# Mutating a minibinder against UPF0102 protein FD145_541

The target is UPF0102 protein FD145_541, from the Cyanobacteriota/Melainabacteria group.

Target sequence: MGKESFQIGITGEIIAVEYLTQKGLSVIDRNFHSQQGEIDIIAKDGDIIVFVEVKYYSFRSYGSPLGSVRKSKRQSIIHAAQTFLYKKNLRQINCRFDVISIYRDSGGKTNIDYIKDAFYVN

Starting binder sequence: PPSGRPTIEELMDLLRAAAEELGLGDRYEEFRARVEAARARSPKDEDVRQAISDVLMDILIIAAQ

Every structure here is modeled, so read each effect on binding as a prediction rather than a measurement.

## L11V

Leu11, in the binder's first helix, rests against target Glu18. After L11V, does the binder hold the target more or less avidly?

Prediction: Far less avidly, it seems. Val11 only grazes Glu18, and binder Ala18 loses contact with target Thr11. Valine is probably too short to fill leucine's place. The starting design remains the incumbent, the best so far.

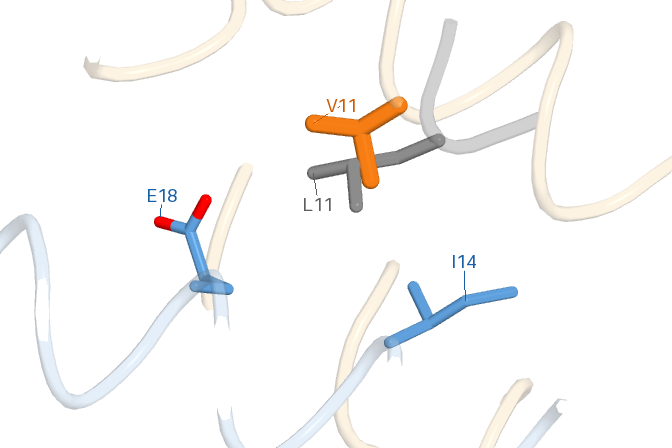
L11V beside target Ile14 and Glu18, with the old side chain gray, the new one orange and target residues blue. Here and below, any dashes link polar atoms that lie close in one sampled model; the text counts only contacts that most of the models share.

## L22F

Binder Leu22, further along the first helix, leans on target Gln7. Briefly, what does L22F do to binding?

Prediction: Impairs it severely. The variant has no reliably modeled placement, so contacts cannot explain the loss, though the rigid ring may be too bulky here. Leu22 stays.

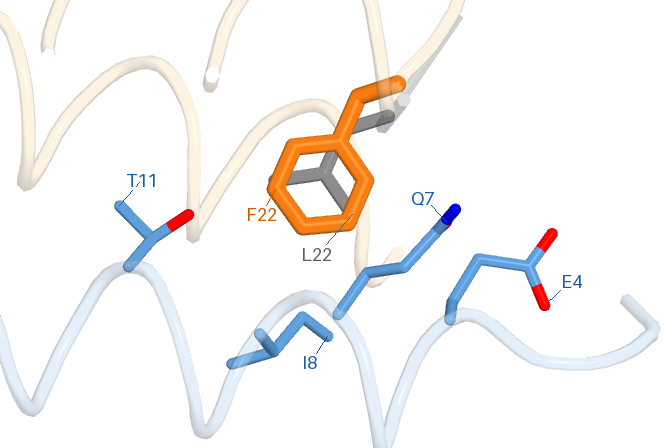
L22F with target Glu4, Gln7, Ile8 and Thr11.

## L56V

Leu56, in the binder's third helix, nestles against target Ile14 and Ile15. Which word fits the L56V variant's binding: stronger or weaker?

Prediction: Weaker. Val56 still meets both isoleucines, but binder Leu22 parts from target Gln7, and binder Leu60 from target Ile8. The smaller side chain may alter how the helices sit. The incumbent stands.

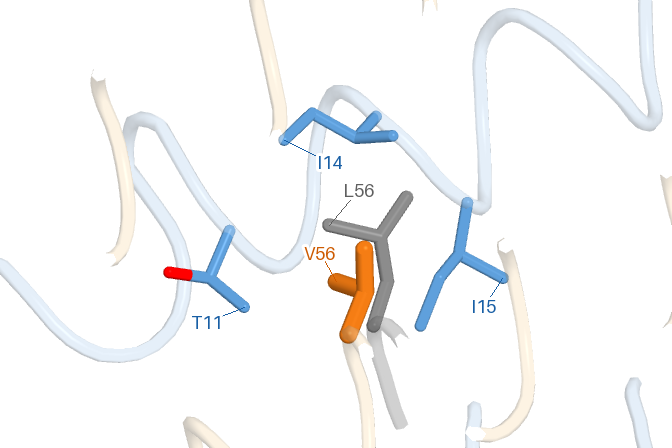
L56V with target Thr11, Ile14 and Ile15.

## L56N

L56N puts a polar amide where the same leucine meets target Ile14 and Ile15. Does this variant bind more or less avidly?

Prediction: Much less avidly, it appears. No dependable bound arrangement emerges. A likely reason is that asparagine must give up water to enter a hydrophobic patch that offers few hydrogen bonds in return. Leu56 is retained.

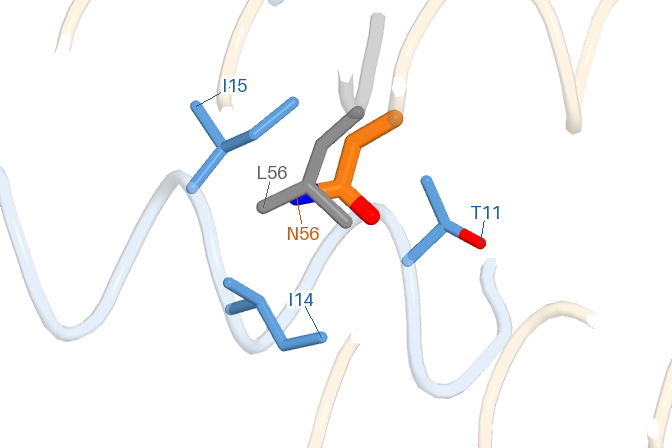
L56N near target Thr11, Ile14 and Ile15.

## I61E

Binder Ile61, in the third helix, lies against target Arg104. In short, how does I61E affect binding?

Prediction: Improves it. Glu61 keeps that contact and adds a salt bridge to the arginine, which probably drives the gain. Binder Gln50 and Ser53 also settle against target Lys109 and Thr110, respectively, while binder Arg49 loses its packing with target Glu18. This variant becomes the incumbent.

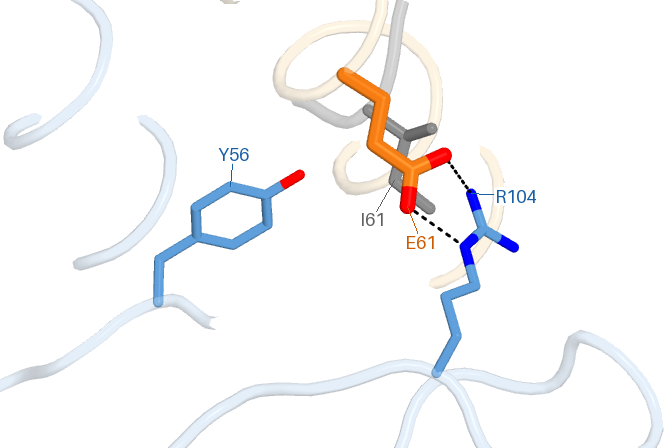
I61E with target Tyr56 and Arg104.

## A18Y

The binder's small Ala18, in the first helix, sits against target Thr11. Is binding stronger or weaker with A18Y?

Prediction: Far weaker. The modeled complex is too uncertain to assign contacts to Tyr18. Space that suits a methyl group plausibly cannot take an aromatic ring. Ala18 stays.

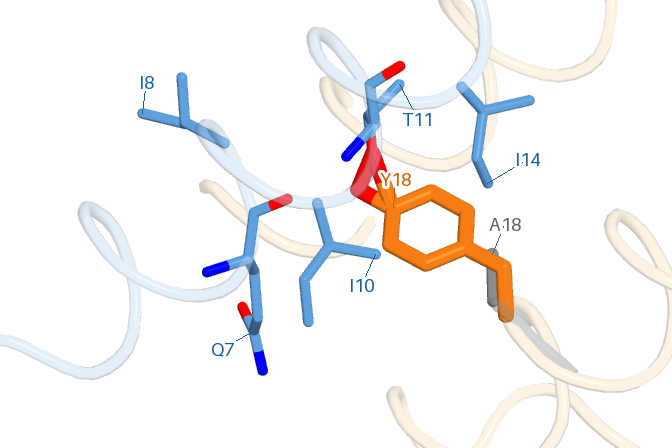
A18Y among target Gln7, Ile8, Ile10, Thr11 and Ile14.

## D58N

Binder Asp58, in the third helix, forms a salt bridge with target Arg104. After D58N, does the binder attach more or less avidly?

Prediction: Far less avidly, it seems. Asn58 hardly reaches the arginine, although binder Leu56 gains contact with target Thr11. Asparagine is nearly the same size as aspartate, which points to the missing charge as the cause. The mutation is dropped.

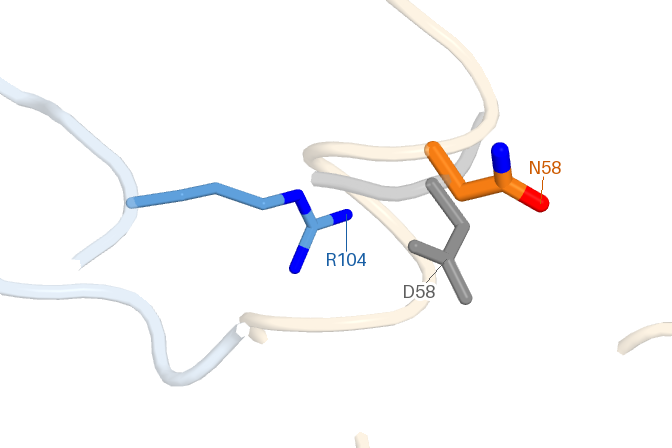
D58N beside target Arg104.

## D58Q

D58Q replaces the same aspartate, the partner of target Arg104, with a longer, neutral amide. Briefly, what happens to binding?

Prediction: It is greatly impaired. Gln58 only brushes Arg104, and a new contact between binder Leu22 and target Ile10 does not compensate. Extra reach appears to be no substitute for charge. Asp58 remains.

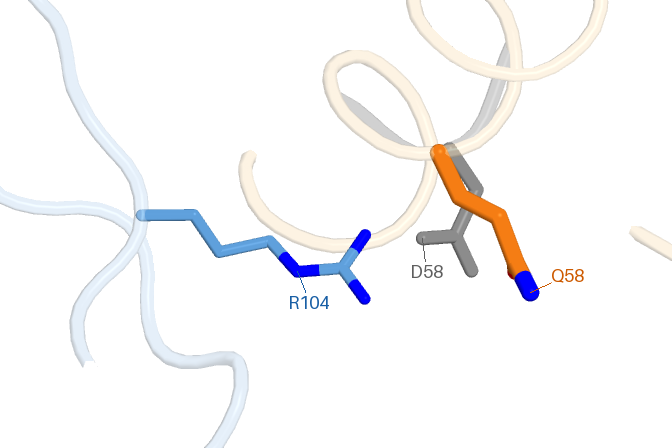
D58Q beside target Arg104.

## G4R

Gly4, in the binder's opening loop, makes only glancing contact with target Thr21. Pick the word for the G4R variant's binding: stronger or weaker?

Prediction: Stronger. Arg4 still just skims Thr21, and a backbone hydrogen bond between binder Asp54 and target Arg104 disappears, so the contacts do not explain the gain. Added positive charge or a less flexible loop might contribute. G4R joins I61E in the incumbent.

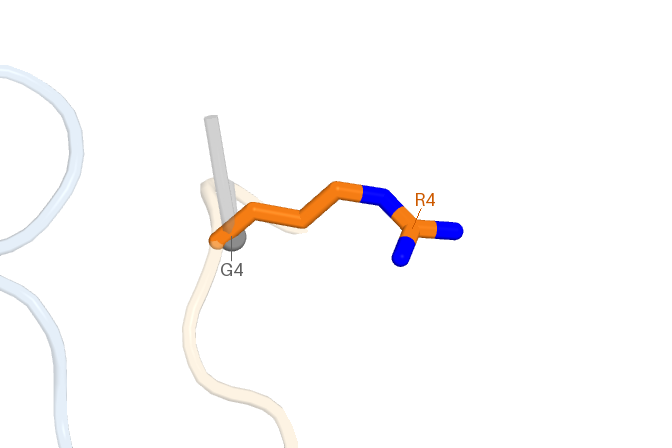
G4R, with no target residue near enough to draw.

## S53K

Binder Ser53, in the third helix, touches target Thr110 and shares a backbone hydrogen bond with it. After S53K, is the target bound more or less avidly?

Prediction: More avidly, it seems. Lys53 loses the hydrogen bond but stays against Thr110 and extends to target Ile15, while binder Pro6 gains contact with target Glu18. Lysine's long hydrocarbon stem probably supplies packing that serine cannot. The incumbent now carries G4R, S53K and I61E.

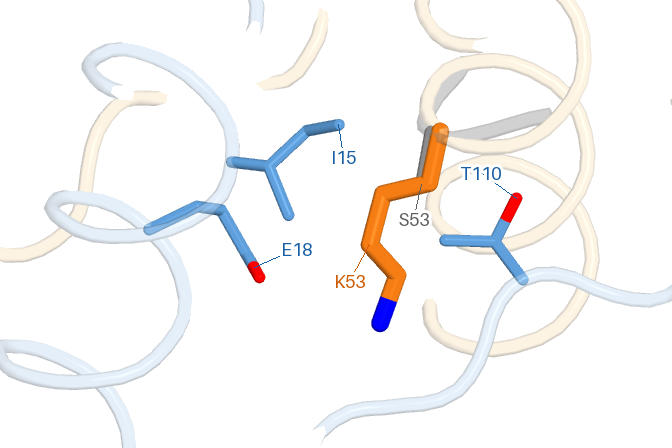
S53K with target Ile15, Glu18 and Thr110.

## P1Q

Pro1, at the tip of the binder's opening loop, has no lasting contact with the target. In brief, what does P1Q do to binding?

Prediction: No appreciable effect. Gln1 is just as detached, which may be why the swap matters little, even though binder Leu60 loses contact with target Ile8. The incumbent keeps Pro1.

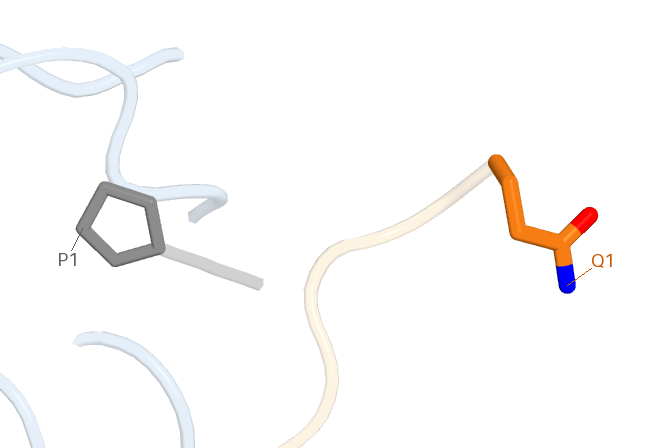
P1Q, with the old binder laid onto the new pose and no target residue near enough to draw.

## L14E

Binder Leu14, in the first helix, presses against target Ile14. Which describes binding with L14E: stronger or weaker?

Prediction: Much weaker. Glu14 still meets the isoleucine, and binder Lys53 gains contact with target Glu18. Yet a contact need not be favorable: holding a carboxylate against a hydrophobic side chain is probably costly. Leu14 stays.

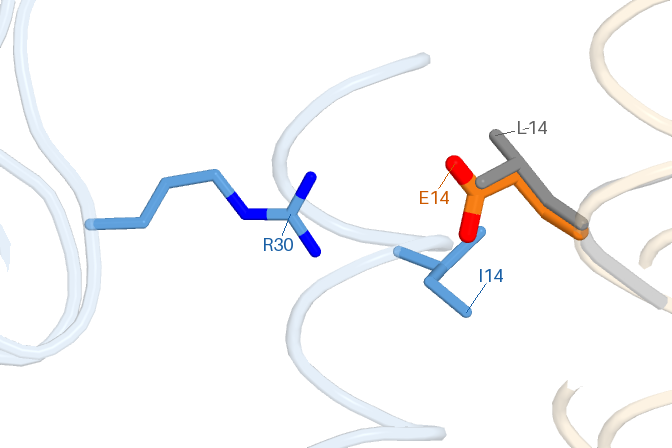
L14E with target Ile14 and Arg30.

## D58W

D58W places a large aromatic group where binder Asp58 pairs with target Arg104. Does this variant bind more or less avidly?

Prediction: Far less avidly, apparently. Trp58 scarcely engages the arginine, and binder Glu61 loses a hydrogen bond to target Tyr56. As with both amides, removing the negative charge is the likely problem. The incumbent is unchanged.

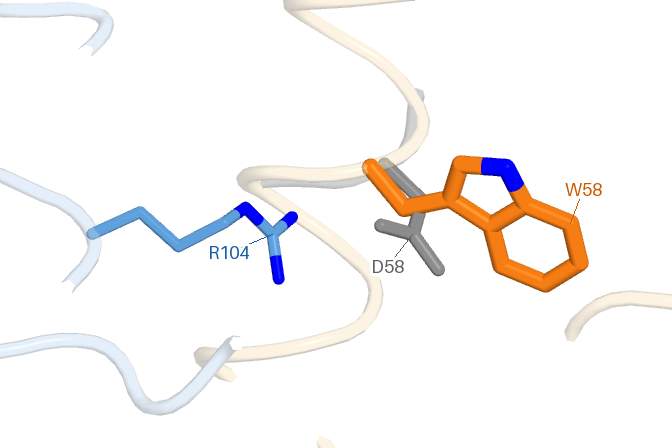
D58W beside target Arg104.

## L56K

In the incumbent, Leu56 of the third helix contacts target Thr11, Ile14 and Ile15. Briefly, how does L56K affect binding?

Prediction: Impairs it sharply. The variant finds no trustworthy position on the target. Lysine has a hydrocarbon stem, but here its charged tip would probably be trapped against nonpolar side chains. The mutation is set aside.

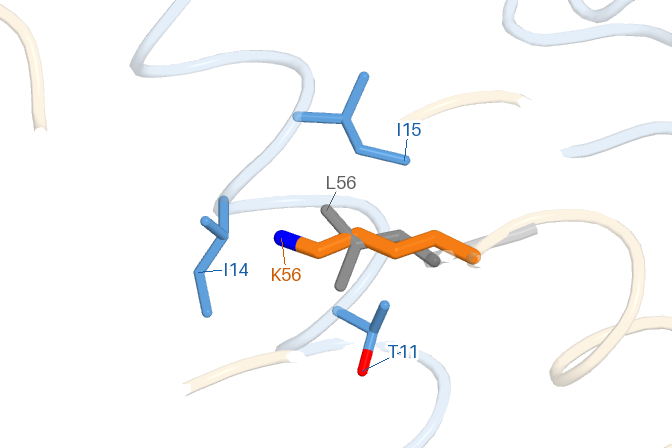
L56K with target Thr11, Ile14 and Ile15.

## L56R

L56R brings arginine to the same leucine's place against target Thr11, Ile14 and Ile15. Choose a word for this variant's binding: stronger or weaker?

Prediction: Far weaker. Again the bound arrangement is too uncertain to describe. Together with valine, asparagine and lysine, this suggests that the site needs both leucine's reach and its hydrophobicity. Leu56 remains.

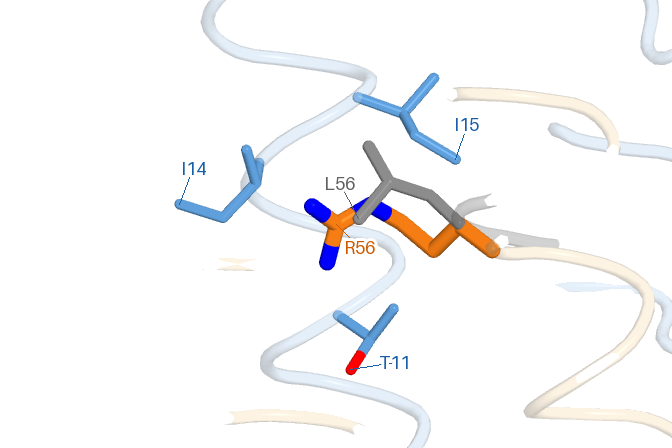
L56R with target Thr11, Ile14 and Ile15.

## R4K

The incumbent's Arg4, in the opening loop, only skims target Thr21. After R4K, does the binder hold on more or less avidly?

Prediction: Apparently neither; binding looks unchanged. Lys4 makes the same faint contact. Both residues are positive and restrict the backbone more than glycine does, so either explanation for G4R remains possible. Arg4 is kept.

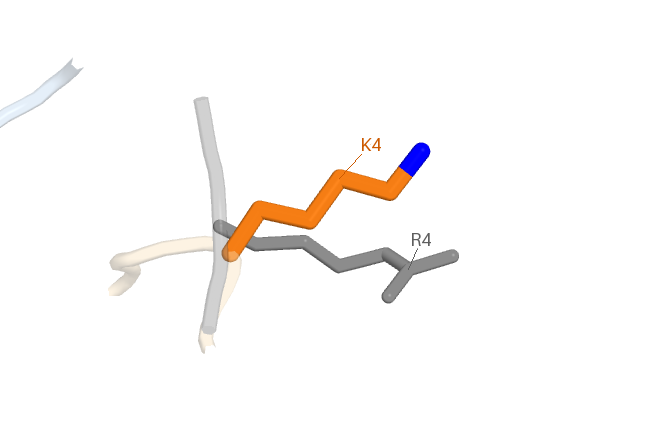
R4K, with no target residue close enough to show.

## L14H

L14H introduces a polar ring where binder Leu14, in the first helix, meets target Ile14. In short, what does it do to binding?

Prediction: Impairs it. His14 still touches target Ile14, but binder Leu56 no longer does, and binder Glu61 loses its hydrogen bond to target Tyr56. Binder Ser3 gains a backbone hydrogen bond with target Val27, and binder Lys53 reaches target Glu18, without making up the difference. Mostly uncharged, histidine may suit this hydrophobic spot better than glutamate, though less well than leucine. The incumbent stands.

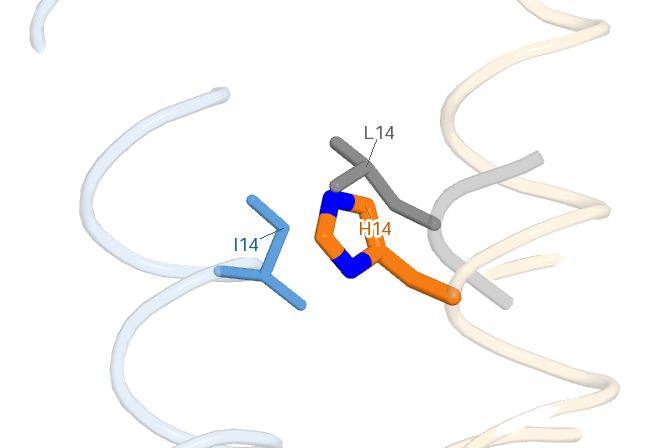
L14H beside target Ile14.

## The final design and what the target wants

The best design carries G4R, S53K and I61E. It is predicted to bind far better than the starting design, and its interface is modeled with confidence.

Final binder sequence: PPSRRPTIEELMDLLRAAAEELGLGDRYEEFRARVEAARARSPKDEDVRQAIKDVLMDILEIAAQ

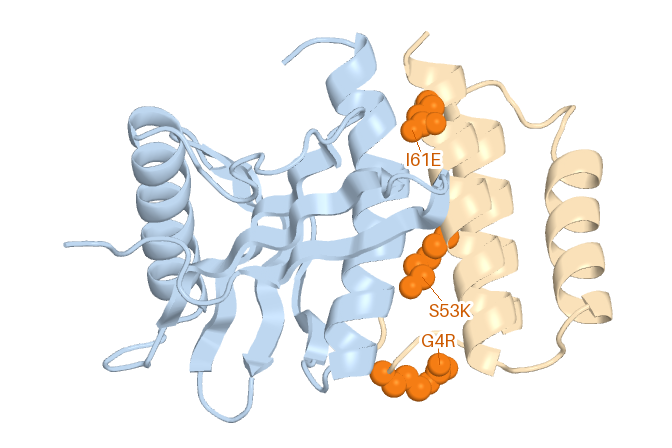
The final complex, with the target pale blue, the binder pale orange and the side chains changed by G4R, S53K and I61E as orange spheres.

The predictions favor well-fitted hydrophobic side chains against target Thr11, Ile14 and Ile15. Keep leucine at binder positions 14 and 56, and avoid polar or charged replacements there. Size appears to matter too: predicted binding falls with valine at binder position 11 or 56, and with tyrosine at 18 or phenylalanine at 22.

Around target Arg104, the predictions favor negative charge, with binder Asp58 and Glu61 both forming salt bridges. Avoid neutral replacements for Asp58, even of similar shape. They also favor a long side chain, lysine, at binder position 53 to span target Ile15 and Thr110, and arginine or lysine at binder position 4, for reasons the contacts leave open.

Other parts of the modeled interface go untested by mutation. Binder Met57 lies among target Ile15, Tyr56, Ile102, Tyr103, Arg104 and Thr110, binder Leu60 meets target Ile8 and Tyr56, and binder Arg5 and Arg49 form salt bridges with target Glu18. These fit the pattern the predictions favor overall: a snug hydrophobic center flanked by complementary charges.